Nanobody variants against a Campylobacter acyl carrier protein

The target was an acyl carrier protein from Campylobacter, one of a family of small helical proteins that carry growing acyl chains. Its binding site combined a largely hydrophobic helical face with neighboring loops bearing nonpolar and acidic side chains.

Target sequence: MQQIKQFFKNIGREDLDENSQNLLSSGLIDSLDIMAFIAEVQKHYKKPFLLGGGGGVEPNDFENFENIKKLIERVML

Starting nanobody: QVQLQESGGGLVQAGGSLRLSCAASGSISSYPFAGWYRQAPGKQREFVAISLWSRRDYAGSVKGRFTISRDNAKNTVYLQMNSLEPEDTAVYYCNVFGGLEEYWGQGTQVTVSA

Predicted starting complex, target first:
């Protein structure tokens, strides 16, 4: 699904797609990008995107679109 | 629910240093984001620094001079401010965030004299 690409587009990151790798570890995205991305996800699903409190969210969850997809399915769906 | 209290502000001459502390009333390990913002008189609150896991990001105007850090064991977030300039004069606010709710401190005044 291209929903993740749309979330990044909405925060001005049209340069990212399903082929982008090591997003956080390489510095391609930063903490502000992640914060903005979370806000877009919350807006779309109309529910909180909880990163802490035993939700198991880890830096690796943001390394590529496949991991982000699995994260969203785990937390939001 | 977490309550935050900033300390370490004060009056300092240009070129000086201050270390701000943001003490939490409880555990902050559940809040991966920690940040510092500032508001000068007559201006909007602006971003200064943010911490997410091992990543640290800064506003361009403070990069290389300010360092954010956090100590989860002490439930405290820090801002080390070096090479202070009069333009850094503001009330500094810390926050923590984990998705749903942001928790903010009440602020500490930093005044940098020429």
């Amino acid at each position: 699904m291209q929903q993740i690409k749309q979330f990044f587009k909405n925060i001005g990151r049209e340069d990212l797609d399903e082929n982008s790798q090591n997003l956080l570890s390489s510095g391609l995205i930063d903490s502000l990008d992640i914060m903005a991305f979370i806000a877009e996800v919350q807006k779309h699903y109309k529910k909180p995107f909880l990163l802490g409190g035993g939700g198991g969210v880890e830096p690796n969850d943001f390394e590529n679109f496949e991991n982000i997809k699995k994260l969203i399915e785990r937390v939001m769906l | 629910q977490v309550q935050l209290q900033e300390s370490g502000g004060g009056l300092v001459q240009a070129g000086g240093s201050l270390r701000l502390s943001c003490a939490a009333s409880g555990s902050i390990s559940s809040y991966p984001f920690a940040g510092w913002y500032r508001q000068a008189p007559g201006k909007q609150r602006e971003f200064v620094a943010i911490s997410l896991w091992s990543r640290r990001d800064y506003a361009g105007s403070v990069k290389g001079r300010f360092t954010i850090s956090r100590d989860n064991a002490k439930n405290t977030v820090y801002l080390q401010m070096n090479s202070l300039e009069p333009e850094d004069t503001a009330v500094y606010y810390c926050n923590v965030f984990g998705g749903l709710e942001e928790y903010w401190g009440q602020g500490t005044q930093v005044t940098v004299s020429a």

All structures and binding changes here were computed by a model judging predicted interfaces, and none was measured. Numbering is sequential along each chain, not an antibody scheme.

In the starting design, the first baseline, the nanobody's Phe33 in CDR1 lay against target Ile34, Met35, Ile38 and Leu51. CDR2 covered the surface around target Ser31, and CDR3 met the loop carrying target Pro48 and Leu51. Each variant was built on, and compared with, the baseline of the moment. Edits always refer to the nanobody.

Trp53→Gly + Arg55→Leu + Glu101→Asp appeared detrimental to predicted binding, and the complex could not be placed reliably. Trp53 had covered target Leu24, Val57, Glu58, Pro59 and Phe62, while Arg55 touched Leu24 and Asp30. Glu101 had no steady contact, so losing the indole was the likeliest cause, though untested alone.

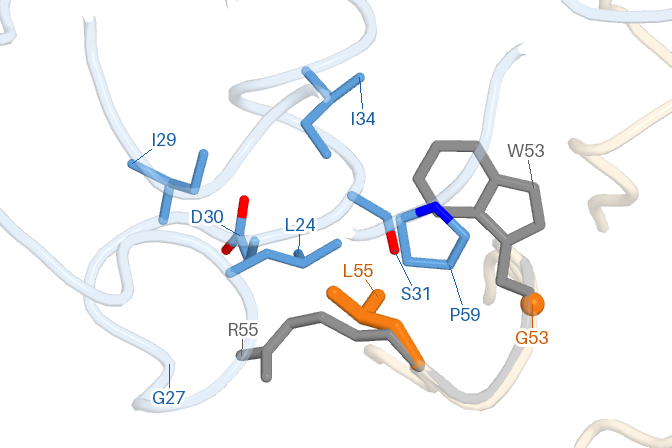
Arg55→Leu and Trp53→Gly laid onto the earlier pose near target Leu24, Asp30 and Pro59, with old side chains gray, new ones orange and target residues blue. The close-ups each come from a single predicted structure, whose polar contacts are dashed; the discussion ignores those that don't recur across predictions.

Pro32→Arg + Gly99→Glu raised the possibility of an affinity loss in the model, with no dependable pose. Pro32 had rested on target Leu51, and Gly99 grazed Gln42 and Phe49. Long charged side chains may have suited this mostly nonpolar loop poorly.

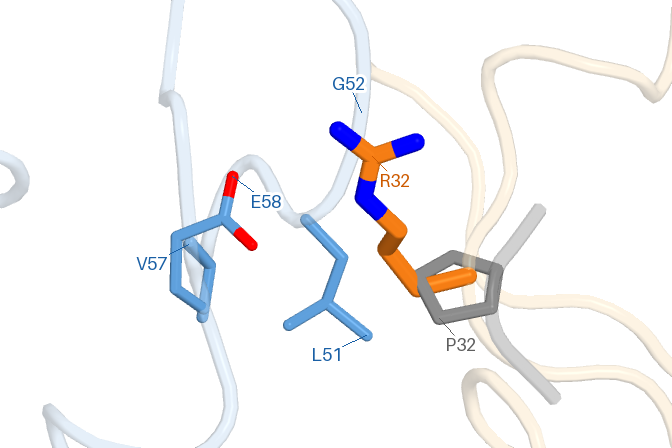
Pro32→Arg near target Leu51, Val57 and Glu58.

After Asp57→Arg + Gly98→Phe, the modelled interface was plausibly less stable and its geometry uncertain. Asp57 had hydrogen-bonded to target Ser31 despite lying close to the like-charged Asp30, and Gly98 made a backbone hydrogen bond with target Leu51. Charge reversal might have relieved the repulsion, but the pair put those bonds at risk.

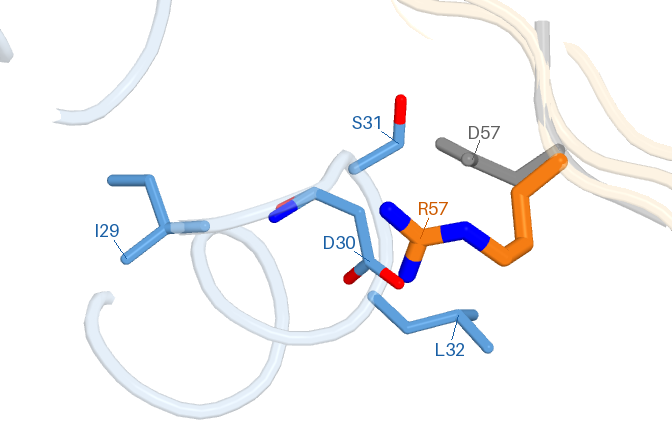
Asp57→Arg laid onto the earlier pose beside target Asp30 and Ser31.

Phe33→Ile + Asp57→Trp + Gly98→Ala looked unfavorable for computed binding and gave no trustworthy pose. Isoleucine offered less surface than Phe33 to the target's hydrophobic helix, and tryptophan lacked the carboxylate that had engaged Ser31. Either could have mattered.

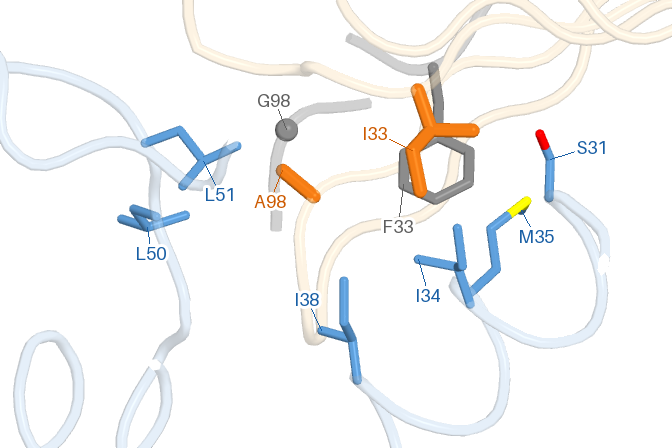
Phe33→Ile and Gly98→Ala near target Ile34, Met35, Ile38 and Leu51.

Ser30→Asp + Asp57→Tyr + Phe97→Tyr was flagged for a possible drop in predicted affinity. Ser30 had only brushed target Gly52 and Gly53, Asp57 had bonded to Ser31, and Phe97 leaned on Met35. Without a credible new pose, the contacts could not assign the blame.

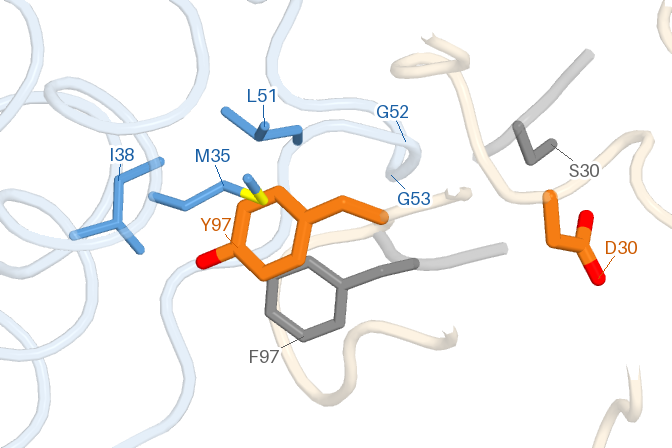
Phe97→Tyr and Ser30→Asp near target Met35, Gly52 and Gly53.

With Phe33→Met + Arg55→Trp + Gly98→Phe, the predicted interface was less stable and no clear arrangement emerged. The variant gave up the ring on the target helix and the positive charge near target Asp30, and added bulk by Leu51. Extra hydrophobic surface evidently did not compensate.

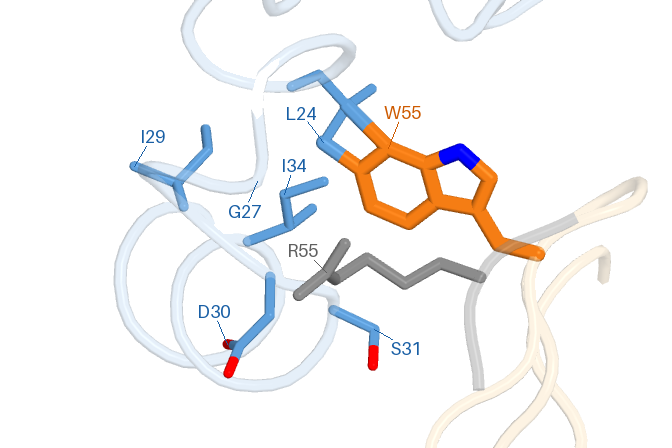
Arg55→Trp near target Leu24 and Asp30.

Ile50→Leu + Arg55→Lys appeared beneficial to modelled binding and became the baseline. Leu50 touched the same target residues as isoleucine, Ser31, Leu32 and Met35, and Lys55 stayed against Leu24 and Asp30. Unchanged partners pointed to a subtler improvement in fit, from either edit or both.

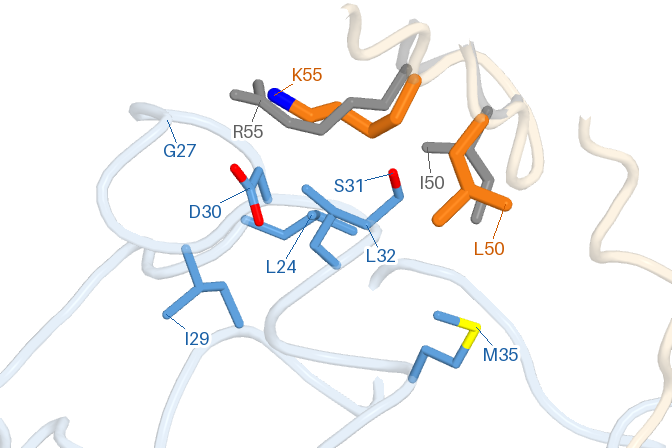
Arg55→Lys and Ile50→Leu against target Leu24, Asp30, Ser31, Leu32 and Met35.

For Ser30→Asp + Leu52→His + Gly99→Ala, the model signalled a large possible affinity loss and settled on no pose. Leu52 had nestled against target Ser31 and Ile34, where a polar imidazole may have fitted badly. The backbone of Gly99, now hydrogen-bonded to target Gln42, could also have been disturbed.

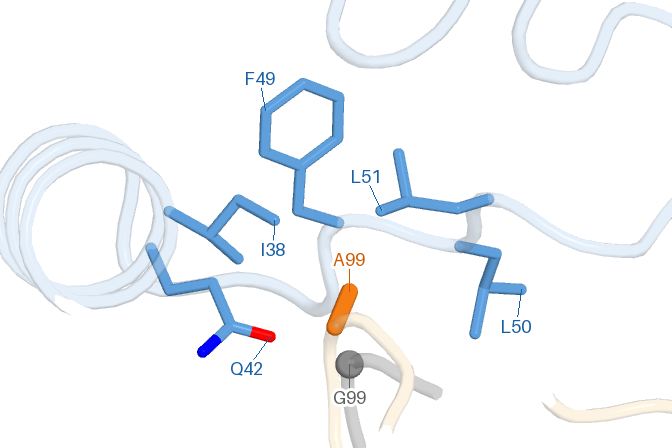
Gly99→Ala near target Gln42, Phe49 and Leu51.

Pro32→Trp + Gly99→Trp left the computed interface less stable, although it added contacts. Trp32 reached target Val57 as well as Leu51, and Trp99 kept the Gln42 bond while spreading over target Pro48 through Leu51. However, target Leu51 lost both its packing with Phe33 and its backbone bond with Gly98, which may have outweighed the new surface.

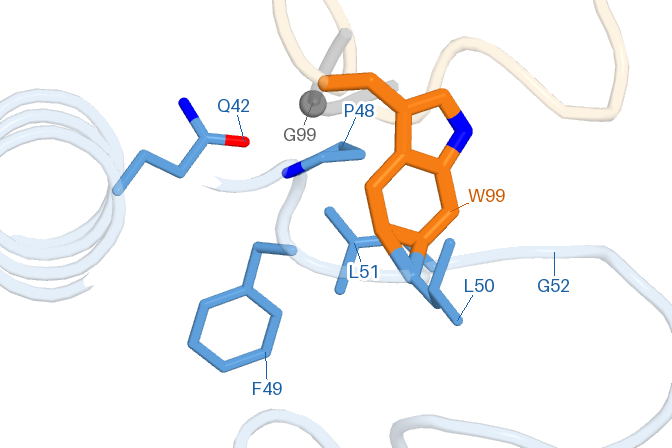
Gly99→Trp against target Gln42, Pro48, Phe49, Leu50 and Leu51.

Phe33→Trp + Asp57→Asn + Gly99→Val appeared strongly detrimental to predicted binding, with no reliable placement. A larger ring may have crowded the target helix, asparagine may have altered the Ser31 bonds, and valine may have strained the backbone near target Gln42. These effects could not be separated.

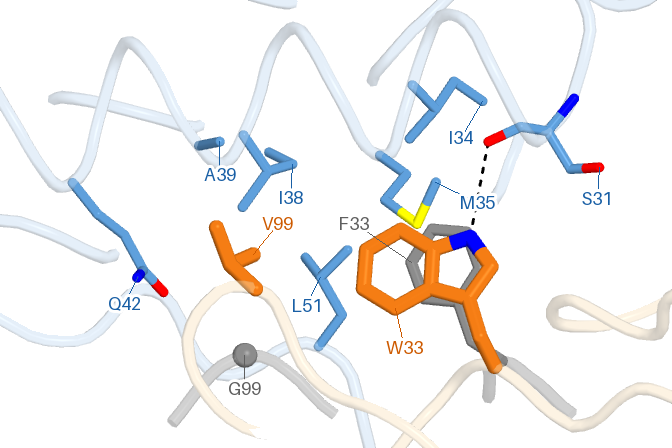
Phe33→Trp and Gly99→Val near target Ile34, Met35, Ile38 and Gln42.

Leu52→Val drew a prediction of lower affinity and left the pose unresolved. As a lone edit, it suggested that hydrophobicity was not enough here: the shorter, β-branched valine probably could not meet target Ser31 and Ile34 as leucine had.

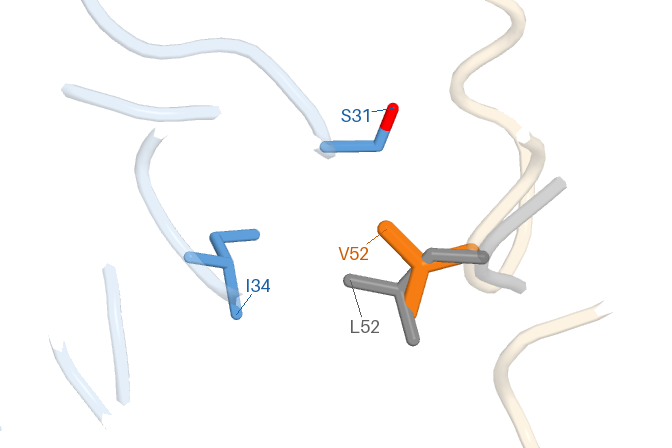
Leu52→Val beside target Ser31 and Ile34.

After Phe97→Leu, the modelled interface was about as stable as before, and the baseline stood. Phe97 had by then only skimmed target Met35, and leucine made no steady contact, so the ring seemed to contribute little in this pose. The backbone bond from Gly98 to target Leu51 also disappeared without evident cost.

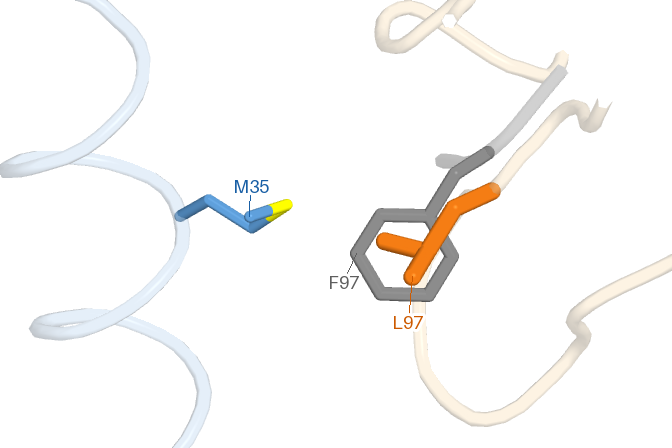
Phe97→Leu near target Met35.

Leu50→Ile looked harmful to predicted binding. Both isomers contacted target Ser31, Leu32 and Met35, so the difference presumably lay in where the side chain branched. Since Lys55 remained, this reversion showed that leucine had contributed to the earlier gain.

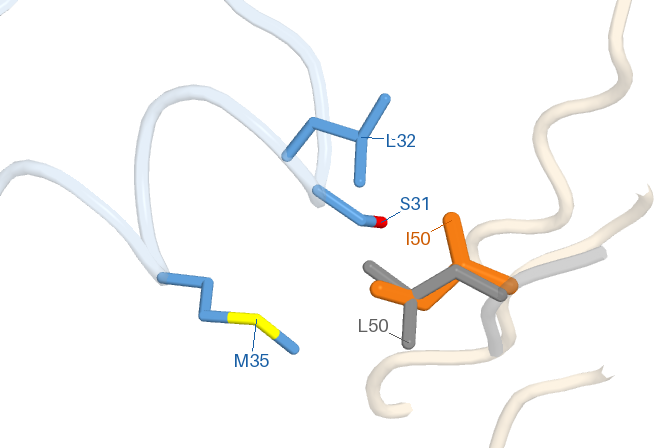
Leu50→Ile against target Ser31, Leu32 and Met35.

Gly98→Asp was flagged as a possible gain in computed affinity and was carried forward. The backbone bond with target Leu51 persisted and no new side-chain contact appeared, so the contacts did not explain the gain. Replacing glycine may have steadied CDR3.

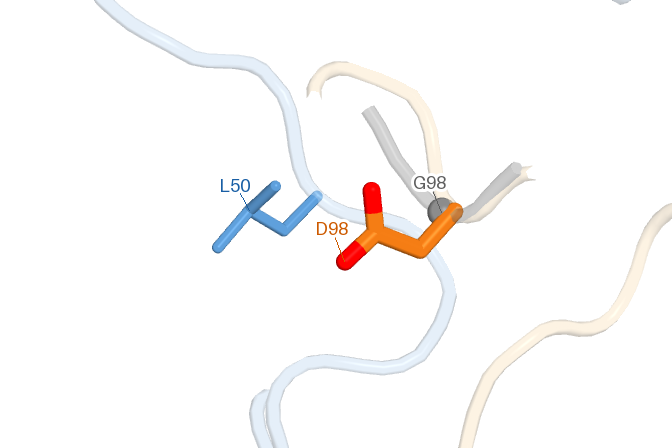
Gly98→Asp near target Leu50.

With Leu52→His + Trp53→Gly + Gly99→Val, the predicted interface was far less stable and lacked a convincing pose. The variant changed the leucine on target Ile34, removed the indole spanning target Leu24 and the loop around Pro59, and added branching near Gln42. Losing two adjacent CDR2 contacts was probably costly.

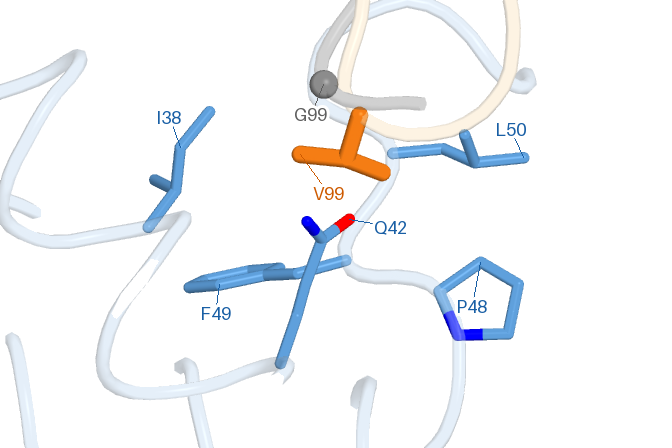
Gly99→Val laid onto the earlier pose near target Gln42, Pro48 and Phe49.

Ser30→Asn + Phe33→Tyr + Asp57→Glu appeared very damaging to modelled binding, and the pose became uncertain. Ser30 was peripheral, but tyrosine brought a hydroxyl toward the target's nonpolar helix, and glutamate lengthened the side chain bonded to Ser31. Chemically conservative edits were not necessarily safe together.

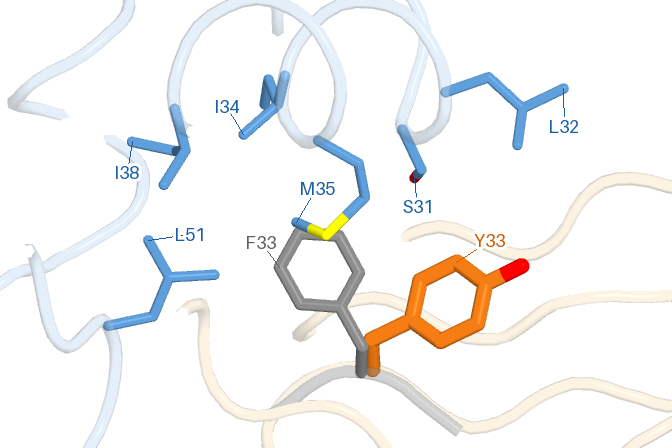
Phe33→Tyr near target Ile34, Met35, Ile38 and Leu51.

For Phe33→Arg, the prediction was a large affinity loss, without a dependable pose. This edit isolated position 33, whose ring had sat among target Ile34, Met35, Ile38 and Leu51. Those residues offered no partner for a charge, so arginine likely cost both packing and desolvation.

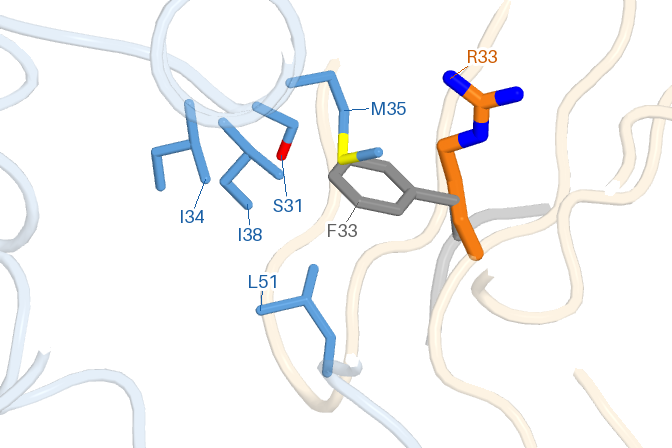
Phe33→Arg near target Ile34, Met35, Ile38 and Leu51.

After Asp57→Phe + Asp98→Glu + Leu100→Pro, the computed interface was far more stable, and this variant became the baseline. The pose shifted. Phe57 gave up the Ser31 bonds and the repulsion with target Asp30, and lay on target Leu24 and Ser25. Glu98 kept the backbone bond with target Leu51, while Pro100 added Gln42 to leucine's contacts with target Pro48 and Leu50.

Elsewhere, Phe33 traded target Met35 and Ile38 for Val57 and Phe62, Pro32 gained target Val57, and Phe47 left target Leu32. No single edit could be credited. Tryptophan and tyrosine at position 57 had appeared in losing combinations, so an aromatic ring there was no guarantee.

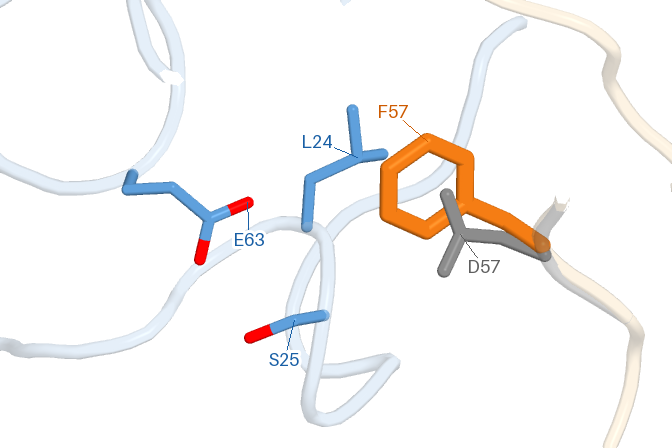
Asp57→Phe near target Leu24, Ser25 and Glu63, with the old nanobody laid onto the new pose.

Ser30→Gly + Phe33→Met + Phe97→Met appeared severely detrimental to predicted binding and yielded no firm pose. Ser30 remained marginal, but Phe33 had bridged target Ile34, Leu51, Val57 and Phe62, and Phe97 now covered target Ser31, Ile34, Met35 and Ile38. Flexible methionines probably could not replace both rings.

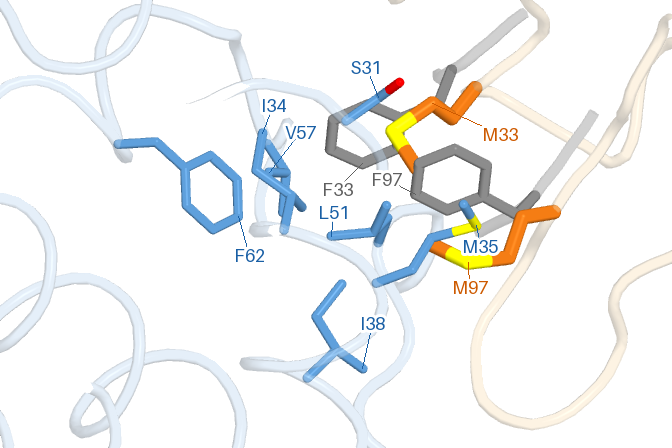
Phe33→Met and Phe97→Met near target Ile34, Met35, Ile38, Leu51, Val57 and Phe62.

The best design overall carried Ile50→Leu + Arg55→Lys + Asp57→Phe + Gly98→Glu + Leu100→Pro. It was predicted to bind far better than the start, through a confidently modelled interface.

Final nanobody: QVQLQESGGGLVQAGGSLRLSCAASGSISSYPFAGWYRQAPGKQREFVALSLWSKRFYAGSVKGRFTISRDNAKNTVYLQMNSLEPEDTAVYYCNVFEGPEEYWGQGTQVTVSA

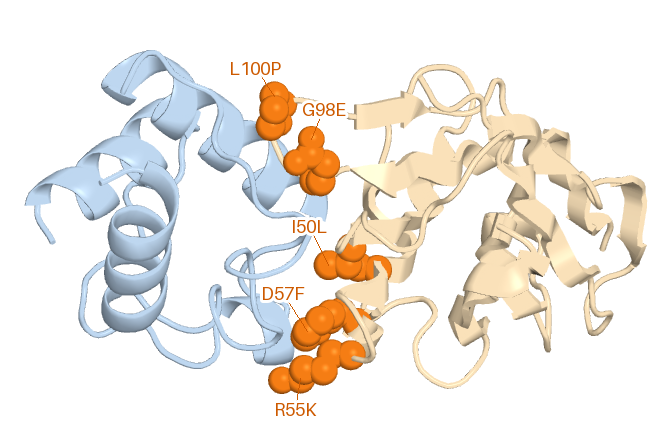
The whole final complex, with the target pale blue, the nanobody pale orange and side chains that differ from the start as orange spheres.

The predictions favored a closely fitted hydrophobic core. In the final pose, the nanobody's Phe33 and Phe97 covered the target's helical face around Ile34, with Phe33 extending to Leu51, Val57 and Phe62. Framework Tyr37 and Trp104 added packing on target Met35, and Tyr37 hydrogen-bonded to Ser31. CDR2 did best with leucines at 50 and 52 and with Phe57 over target Leu24. Trp53 and Lys55 flanked target Pro59, bonding to the Val57 backbone and Asn60 respectively. CDR3 did best with an acidic residue at 98, its backbone paired with target Leu51, followed by glycine and a proline against target Pro48.

The predictions argued most directly against arginine at 33 and β-branched replacements at 50 or 52, though these were tested before the pose shifted. Every variant that replaced Phe33, Trp53 or Gly99 fared worse, mostly alongside other edits. They also cautioned against adding bulk for extra contacts when it displaced the existing hold on target Leu51.